A binder for this site on thioredoxin from Blumeria hordei must grip a surface made mostly of loops, where an aromatic ring and aliphatic side chains lie among charged groups and exposed backbone. It has to cover the nonpolar atoms without depriving the polar ones of hydrogen-bond partners.

Target sequence: MVIHTITSLDGYRELVRNHERVVVQFTADWCGPCKTIAPKLQELSEEFKNIHFTSANVDHSLDLCAEFNIKSIPSFIAVKNGNKNGHIVGGSYSSLRQIIEDLARP

Starting binder sequence: NNNESEEEKEEKRRRIPKLILKVRTAILGEIDNFFERLGGESELTRRLREIAKQIVDIIMDRIEEILLRLV

Predicted structure:
């Protein structure tokens, strides 16, 4: 398993300080589309090993949701060198793969 | 309600955004489900899907604003 959990903005800040490329999925246990895309995210985490994949449960991460203006889930934030590199709202695999491919580029 | 402590009011301020996120997520999901059942995507259905989502976003932002004022 290569998807790590973060629960706070401080945890996020430490994460992006230590990793060049980060993806954060915003999710919750009650979210059907989040469950549908989860296997695809797992596959991407095994394919793109230069990216640190993480998840944040919105029921426990209000400061993260506020920081990134997360208003619905699933949502994904791509971060490169500590800077926001992309943002997706919804569970489209093709959109997710595109932002991850862009993030993986040198 | 003037009987509430500041702690109770602050708890409501934390709970309202969570409720709105959950409701918004559910409604947007149903819009996506409806358009997925229609099959192939045309320019018209793509525009209609986007308009429907924008209307939901406006309504949900307004409801959240109103609920937070009532705290």
């Amino acid at each position: 398993m290569v998807i790590h959990t973060i629960t706070s903005l401080d945890g996020y800040r430490e994460l992006v300080r230590n990793h060049e490329r980060v993806v954060v999925q915003f999710t919750a246990d009650w979210c059907g589309p989040c469950k549908t895309i989860a296997p695809k995210l797992q596959e991407l985490s095994e394919e793109f090993k230069n990216i640190h994949f993480t998840s944040a449960n919105v029921d426990h991460s209000l400061d993260l949701c506020a920081e990134f203006n997360i208003k619905s889930i699933p949502s994904f934030i791509a971060v490169k060198n500590g800077n926001k590199n992309g943002h997706i709202v919804g569970g489209s695999y093709s959109s997710l793969r595109q932002i991850i491919e862009d993030l993986a580029r040198p | 309600n003037n009987n509430e402590s500041e702690e109770e009011k602050e708890e409501k301020r934390r709970r309202i955004p969570k409720l709105i996120l959950k409701v918004r997520t559910a409604i947007l999901g149903e819009i996506d489900n409806f358009f997925e059942r229609l099959g192939g995507e045309s320019e018209l259905t793509r525009r209609l899907r986007e308009i429907a989502k924008q209307i939901v976003d406006i309504i949900m932002d307004r409801i959240e604003e109103i609920l937070l004022r009532l705290v």

The 71-residue minibinder lays its first helix against target Trp30, Val58, Asp59, Leu62, Lys71, Ser72 and Ile73. From its second helix, Asp61 forms a salt bridge with target Lys71. All structures and outcomes here are computed predictions, and none comes from an experiment.

## Round 1: position 22

The first change is lysine 22 to arginine, in the binder's first helix, where the lysine rests against target Trp30. Predicted affinity rises, and this becomes the working design. Arg22 has the same partner, so the gain may come from its flat guanidinium group lying better against the indole ring.

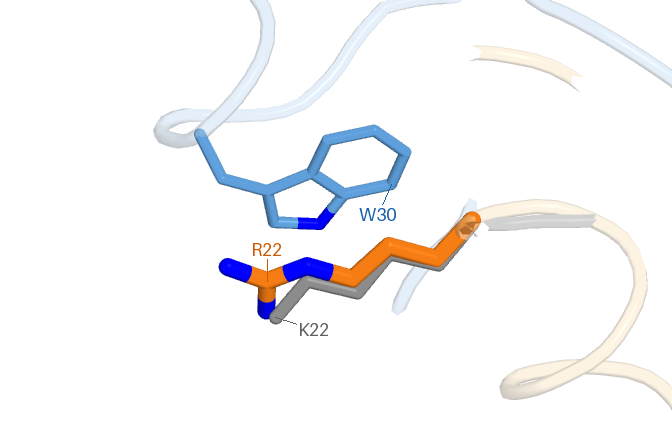
Lysine 22 to arginine, with the old side chain in gray, the new one in orange and target Trp30 in blue. Only one of the repeated predictions is pictured each time, with dashes for its possible hydrogen bonds; some don't hold up in repeat predictions, and the text doesn't count them.

## Round 2: position 25

Binder Thr25 touches target Trp30 and Ile73 and hydrogen-bonds to the Ile73 backbone. Changing threonine 25 to serine is predicted to be harmless but brings no gain, so the working design stands. Ser25 keeps the hydrogen bond and sits against Trp30 and Ser72, suggesting that the methyl group is dispensable.

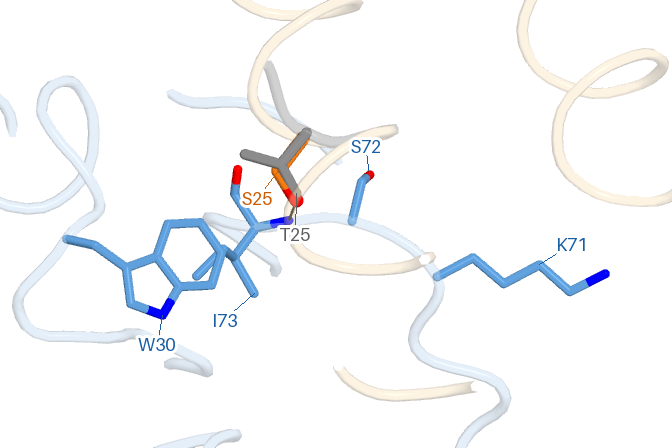
Threonine 25 to serine, beside target Trp30, Lys71, Ser72 and Ile73.

## Round 3: positions 21, 25 and 33

Three first-helix changes come together: leucine 21 to isoleucine, threonine 25 to serine and asparagine 33 to serine. Leu21 touches target Trp30, Val58, Lys71 and Ile73, Thr25 meets Trp30 and Ile73, and Asn33 has no lasting partner.

The variant is predicted to bind more tightly, and all three changes carry forward. Ile21 touches only target Lys71, while Ser25 meets Trp30, Ser72 and Ile73 and keeps the backbone bond. These contacts do not explain the gain, and no single change can take the credit.

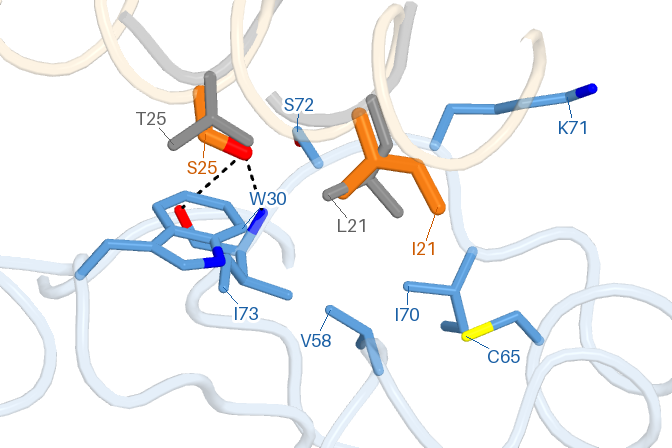
Leucine 21 to isoleucine and threonine 25 to serine, near target Trp30, Val58 and Ile70 through Ile73.

## Round 4: positions 26, 46 and 51

This round combines alanine 26 to glutamate in the first helix with arginine 46 to lysine and isoleucine 51 to arginine in the second. None of the old residues steadily touches the target. Predicted affinity holds level, and the changes are dropped. Glu26 only grazes target Trp30, and the other two stay clear. Binder Ile21 reaches target Cys65 and binder Arg24 regains a hydrogen bond to the target Lys71 backbone, without net benefit.

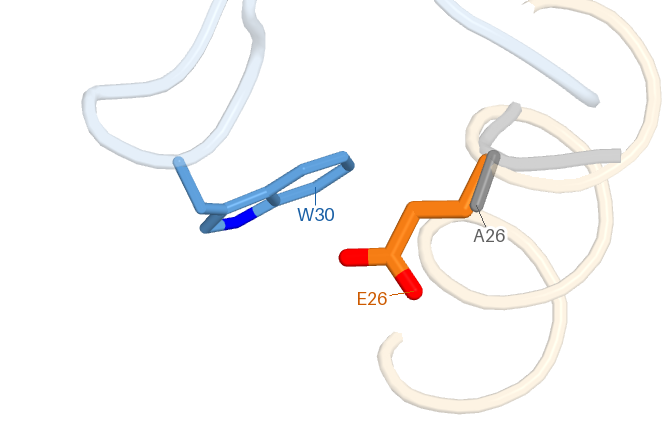
Alanine 26 to glutamate, next to target Trp30.

## Round 5: position 21

Isoleucine 21 to arginine replaces a side chain that leans on target Lys71. Predicted affinity falls sharply, so Ile21 stays. Arg21 reaches target Val58, Cys65, Ile70 and Lys71 and hydrogen-bonds to the Ile70 backbone, and binder Arg24 again recovers its backbone bond. The cost of burying a long, charged side chain among largely nonpolar neighbors probably outweighs these additions.

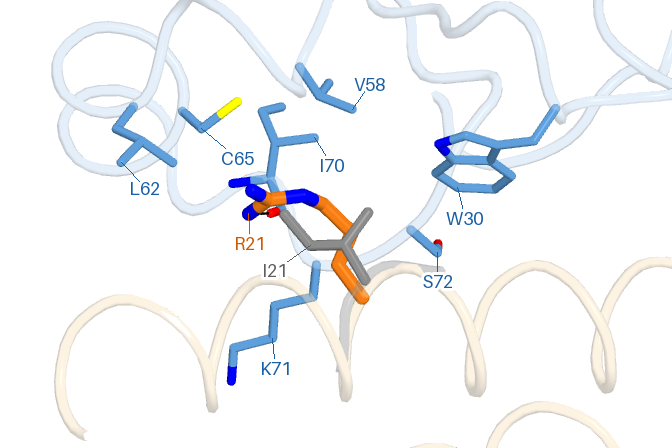
Isoleucine 21 to arginine, among target Val58, Cys65, Ile70 and Lys71.

## Round 6: position 17

Binder Pro17 lies in the first helix with no regular target contact. Changing proline 17 to threonine is predicted to be helpful, and Thr17 joins the working design. It only brushes target Leu62, but binder Arg14 now rests on that leucine and binder Arg24 bonds to the target Lys71 backbone. Proline cannot donate a helical hydrogen bond, so replacing it may let the helix seat better.

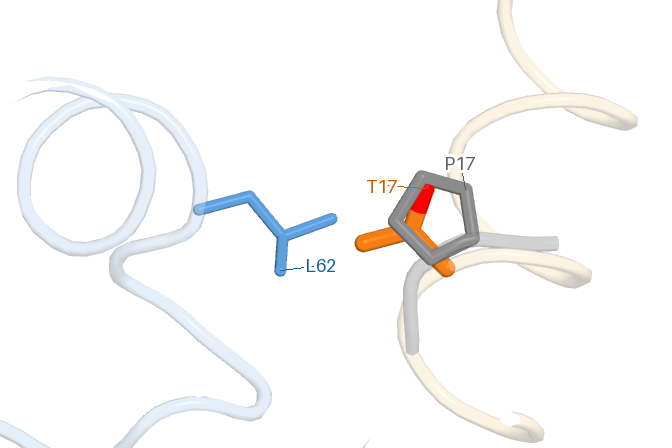
Proline 17 to threonine, near target Leu62.

## Round 7: position 18

The change is lysine 18 to tyrosine. In the first helix, Lys18 lies against target Asp59 and Leu62 and hydrogen-bonds to the Asp59 backbone. The variant is predicted to bind more weakly and is set aside.

Tyr18 hydrogen-bonds to target Trp30 and Asp59, and binder Glu64 gains a salt bridge with target Lys71, but binder Arg14 leaves Leu62. Losing the backbone bond and the positive charge beside Asp59 may cost more than the new contacts return.

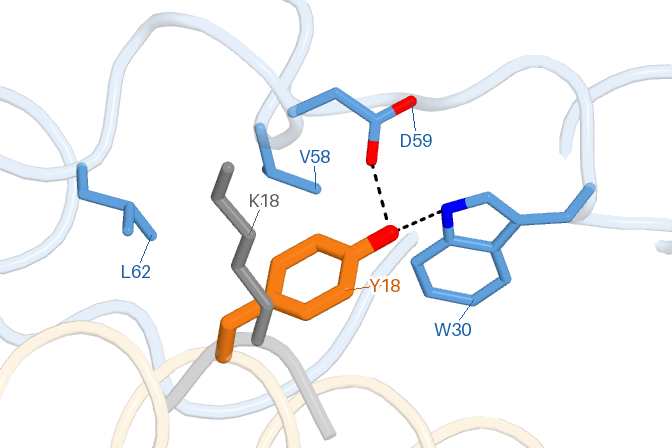
Lysine 18 to tyrosine, with target Trp30, Val58, Asp59 and Leu62.

## Round 8: position 29

Glycine 29 to alanine adds a methyl group at a first-helix position with no consistent partner. Predicted affinity is essentially unchanged, and Gly29 remains. Ala29 touches target Pro33, a contact that seems too small or peripheral to matter.

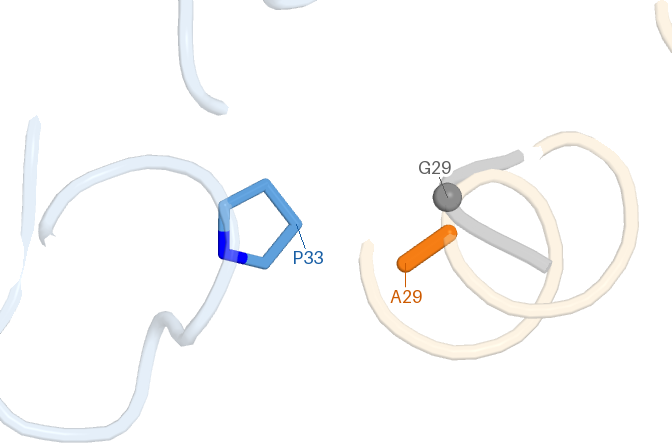
Glycine 29 to alanine, beside target Pro33.

## Round 9: position 45

Binder Thr45, in the second helix, has no stable contact with the target. Threonine 45 to serine is predicted to be neutral and is not adopted. Ser45 is also away from the interface, which likely explains the indifference.

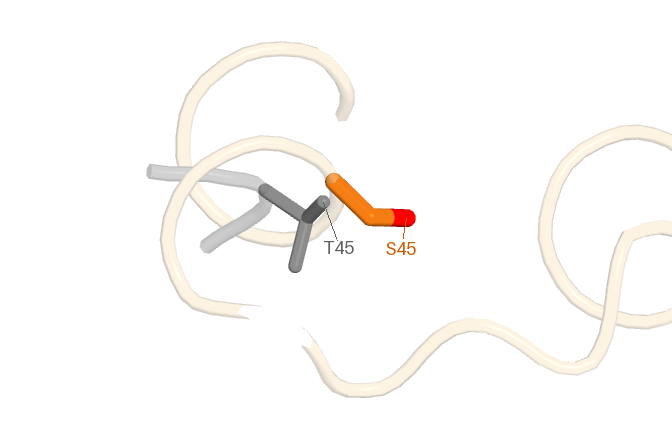
Threonine 45 to serine, with no target residue close enough to draw.

## Round 10: position 21

In the working design, Ile21 now touches target Trp30 and Lys71. With isoleucine 21 to valine, predicted affinity falls, so isoleucine is retained. Val21 keeps both partners but, being one carbon smaller, probably fills the space between them less completely.

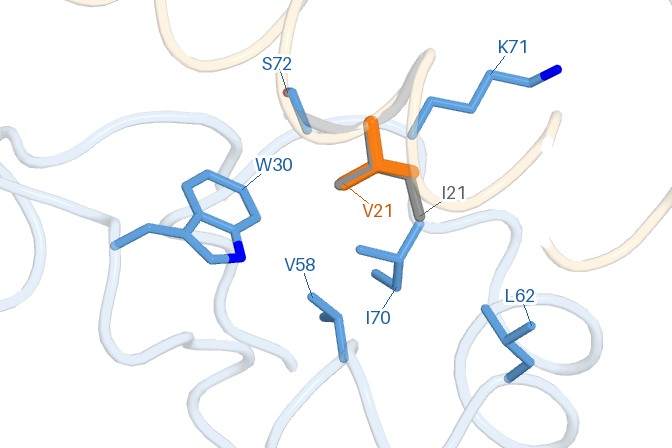
Isoleucine 21 to valine, near target Trp30, Val58 and Lys71.

## Round 11: positions 14, 21 and 28

The first helix receives arginine 14 to lysine, isoleucine 21 to phenylalanine and leucine 28 to aspartate. Arg14 rests on target Leu62, Ile21 meets target Trp30 and Lys71, and Leu28 skims target Ser72. The set is predicted to be very harmful and is discarded.

The binder shifts. Phe21 spreads over target Trp30, Val58 and Ile70 through Ile73, Asp28 hydrogen-bonds to target Ser72, and Lys14 has no partner. Binder Lys53 bonds to the target Val89 backbone, but binder Lys18 and Arg24 lose their backbone bonds. The bulky ring may displace the helix, though its effect is not isolated.

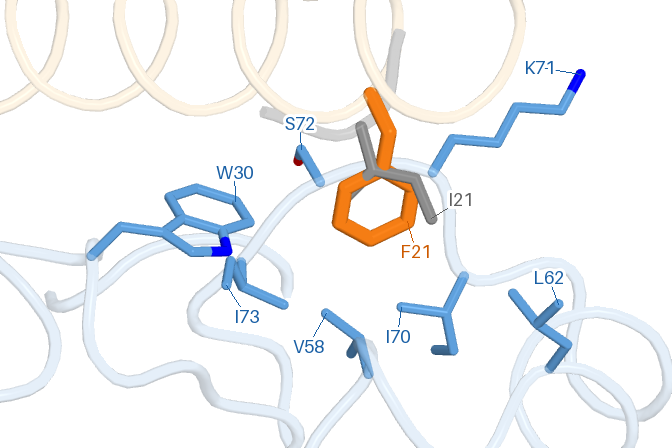
Isoleucine 21 to phenylalanine, among target Trp30, Val58 and Ile70 through Ile73.

## Round 12: position 21

Isoleucine 21 to tyrosine is the sole change, at the contact with target Trp30 and Lys71. Predicted affinity falls steeply, and Ile21 stays. The binder can no longer be placed reliably, so new contacts cannot be read. The ring is plausibly too large for this space.

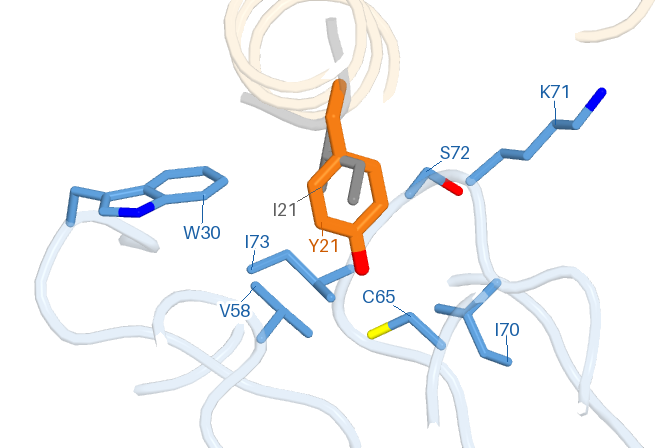
Isoleucine 21 to tyrosine, with target Trp30, Val58, Cys65 and Lys71.

## Round 13: position 24

Arginine 24 to aspartate reverses a charge in the first helix. Arg24 lies along target Lys71 and Ser72 and hydrogen-bonds to the Lys71 backbone. Weaker binding is predicted, and the arginine is kept. Asp24 touches only Ser72, while binder Asp61 moves against Lys71. Although a negative charge might seem to suit a nearby lysine, aspartate lacks arginine's reach and hydrogen-bond donors, which probably matter more.

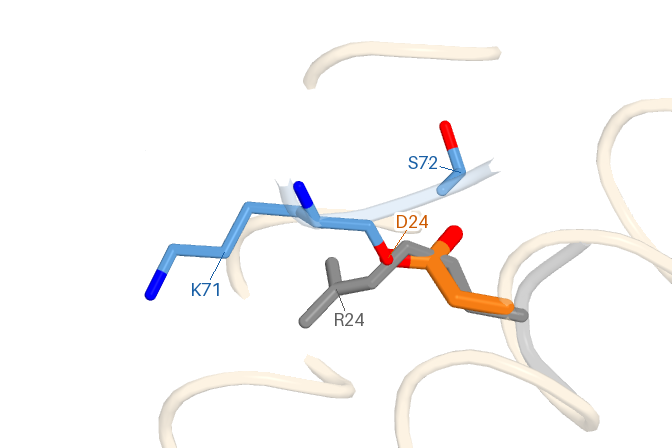
Arginine 24 to aspartate, beside target Lys71 and Ser72.

## Round 14: positions 29, 48 and 63

Glycine 29 to alanine returns, alongside leucine 48 to methionine and isoleucine 63 to leucine in the second helix. None of the original residues holds a target contact. Predicted affinity stays about the same, as does the working design's standing, so none is adopted. Ala29 again meets target Pro33, and the two conservative replacements remain off the interface, where they presumably alter little.

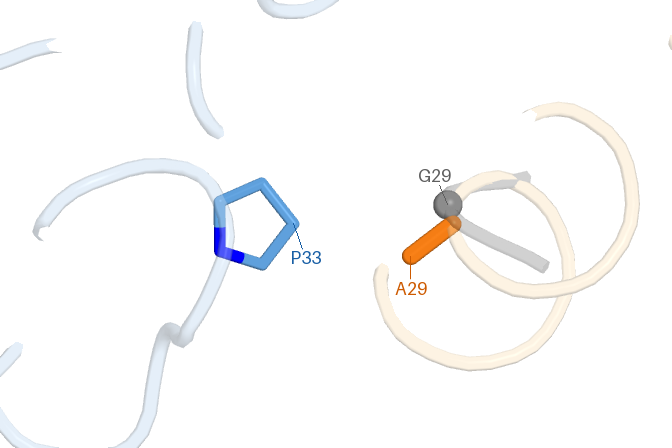
Glycine 29 to alanine, shown with target Pro33.

## Round 15: position 14

Binder Arg14 lies against target Leu62. Arginine 14 to glutamine is predicted to be harmless, though it is not carried forward. Gln14 preserves the contact, which suggests that packing here does not require a charge.

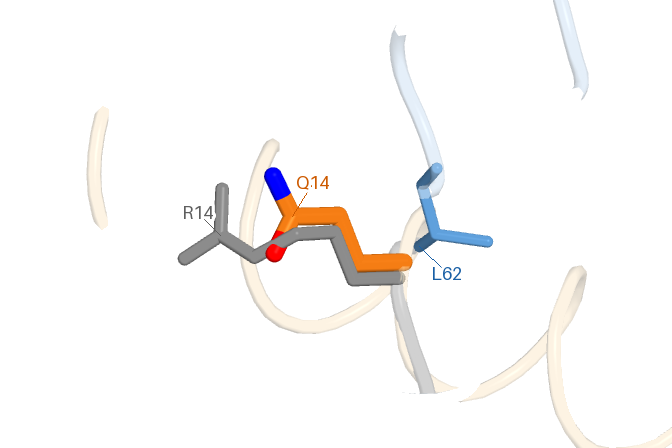
Arginine 14 to glutamine, next to target Leu62.

## Round 16: position 25

The change is serine 25 to tyrosine. Ser25 sits among target Trp30, Ser72 and Ile73, bonded to the Ile73 backbone. The variant is predicted to bind far more weakly and is dropped. No dependable bound arrangement emerges. A space that accepts serine or threonine probably has no room for a phenol ring.

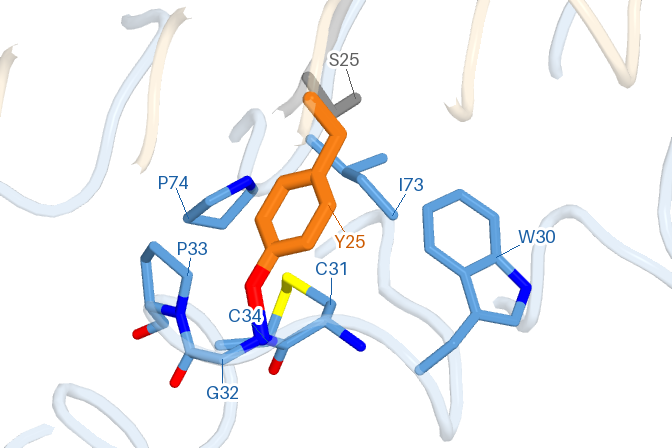
Serine 25 to tyrosine, near target Trp30 through Cys34, Ile73 and Pro74.

## Round 17: positions 18, 22 and 24

Lysine 18 to glutamine, arginine 22 to histidine and arginine 24 to glutamate are made together. Lys18 engages target Asp59 and Leu62, Arg22 covers target Trp30, and Arg24 meets target Lys71 and Ser72. Predicted affinity falls a long way, and the basic residues stay.

Gln18 still touches Leu62, His22 touches Trp30, and Glu24 touches Lys71 and Ser72, but the bonds to the Asp59 and Lys71 backbones disappear. Binder Ser25 loses its packing against target Ile73, while binder Glu64 pairs with Lys71. The missing hydrogen bonds are a likely cause, although the changes cannot be judged separately.

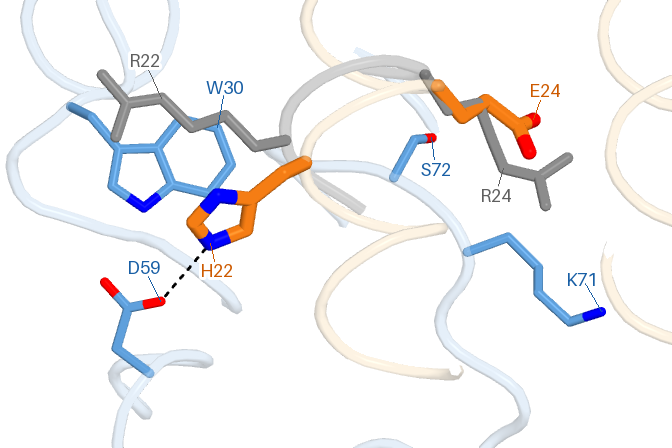
Arginine 24 to glutamate and arginine 22 to histidine, with target Trp30, Asp59, Lys71 and Ser72.

## Round 18: positions 22, 28 and 61

This round brings arginine 22 to glutamate, leucine 28 to alanine and aspartate 61 to glutamate. Arg22 rests on target Trp30, while Leu28 and Asp61 lightly touch target Ser72 and Lys71, respectively. Together the changes are predicted to be strongly harmful, and none is kept.

Glu22 stays on Trp30, Ala28 and Glu61 lose contact, and binder Arg24 gives up its backbone bond. A carboxylate may suit the indole face poorly, but the other changes could contribute.

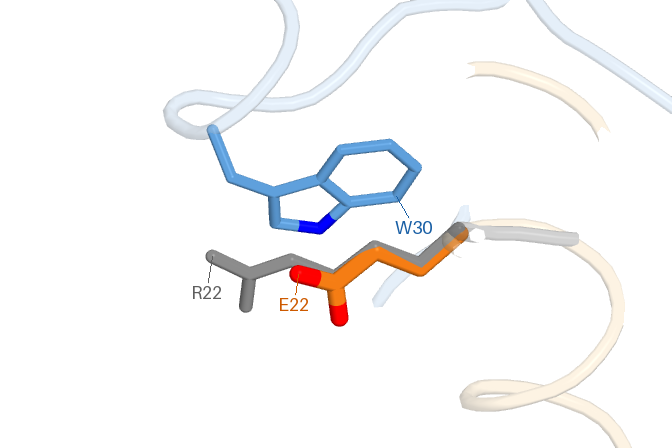
Arginine 22 to glutamate, beside target Trp30.

## Round 19: position 64

Binder Glu64, in the second helix, has no persistent partner in the working design. Glutamate 64 to isoleucine leaves predicted affinity about where it is, and the glutamate remains. Ile64 also makes no steady contact, so the position appears to contribute little.

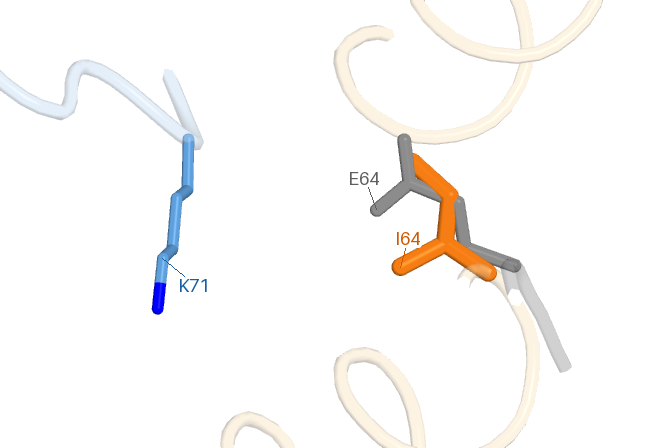
Glutamate 64 to isoleucine, with target Lys71.

## The resulting design

The best design overall is the working design from round 6. It carries proline 17 to threonine, leucine 21 to isoleucine, lysine 22 to arginine, threonine 25 to serine and asparagine 33 to serine. It is predicted to bind far more tightly than the start, with a confidently modelled interface.

Final binder sequence: NNNESEEEKEEKRRRITKLIIRVRSAILGEIDSFFERLGGESELTRRLREIAKQIVDIIMDRIEEILLRLV

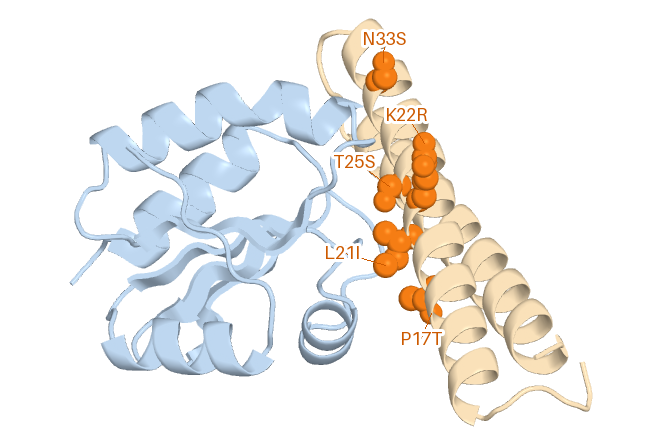
The whole final complex, with the target in pale blue, the binder in pale orange and side chains that differ from the start as orange spheres.

## What this target wants

The predictions favor a helix, without proline at position 17, that covers target Trp30 and hydrogen-bonds to exposed loop backbone. Binder Lys18, Arg24 and Ser25 supply those bonds, to target Asp59, Lys71 and Ile73 respectively. Long, positively charged donors are preferred at 18 and 24, and a small hydroxyl side chain, serine or threonine, at 25. Position 21 favors a medium aliphatic residue such as isoleucine, and position 22 favors arginine against the tryptophan. Position 14 accepts arginine or glutamine against target Leu62.

The predictions disfavor aromatic, charged or undersized residues at binder position 21, tyrosine at 18 or 25, and acidic residues at 24 and possibly 22. The changes tried at 26, 29 and in the second helix offer no predicted gain. Extra contacts alone are a poor guide here, and side chains that fit their space while preserving the backbone bonds generally fare better.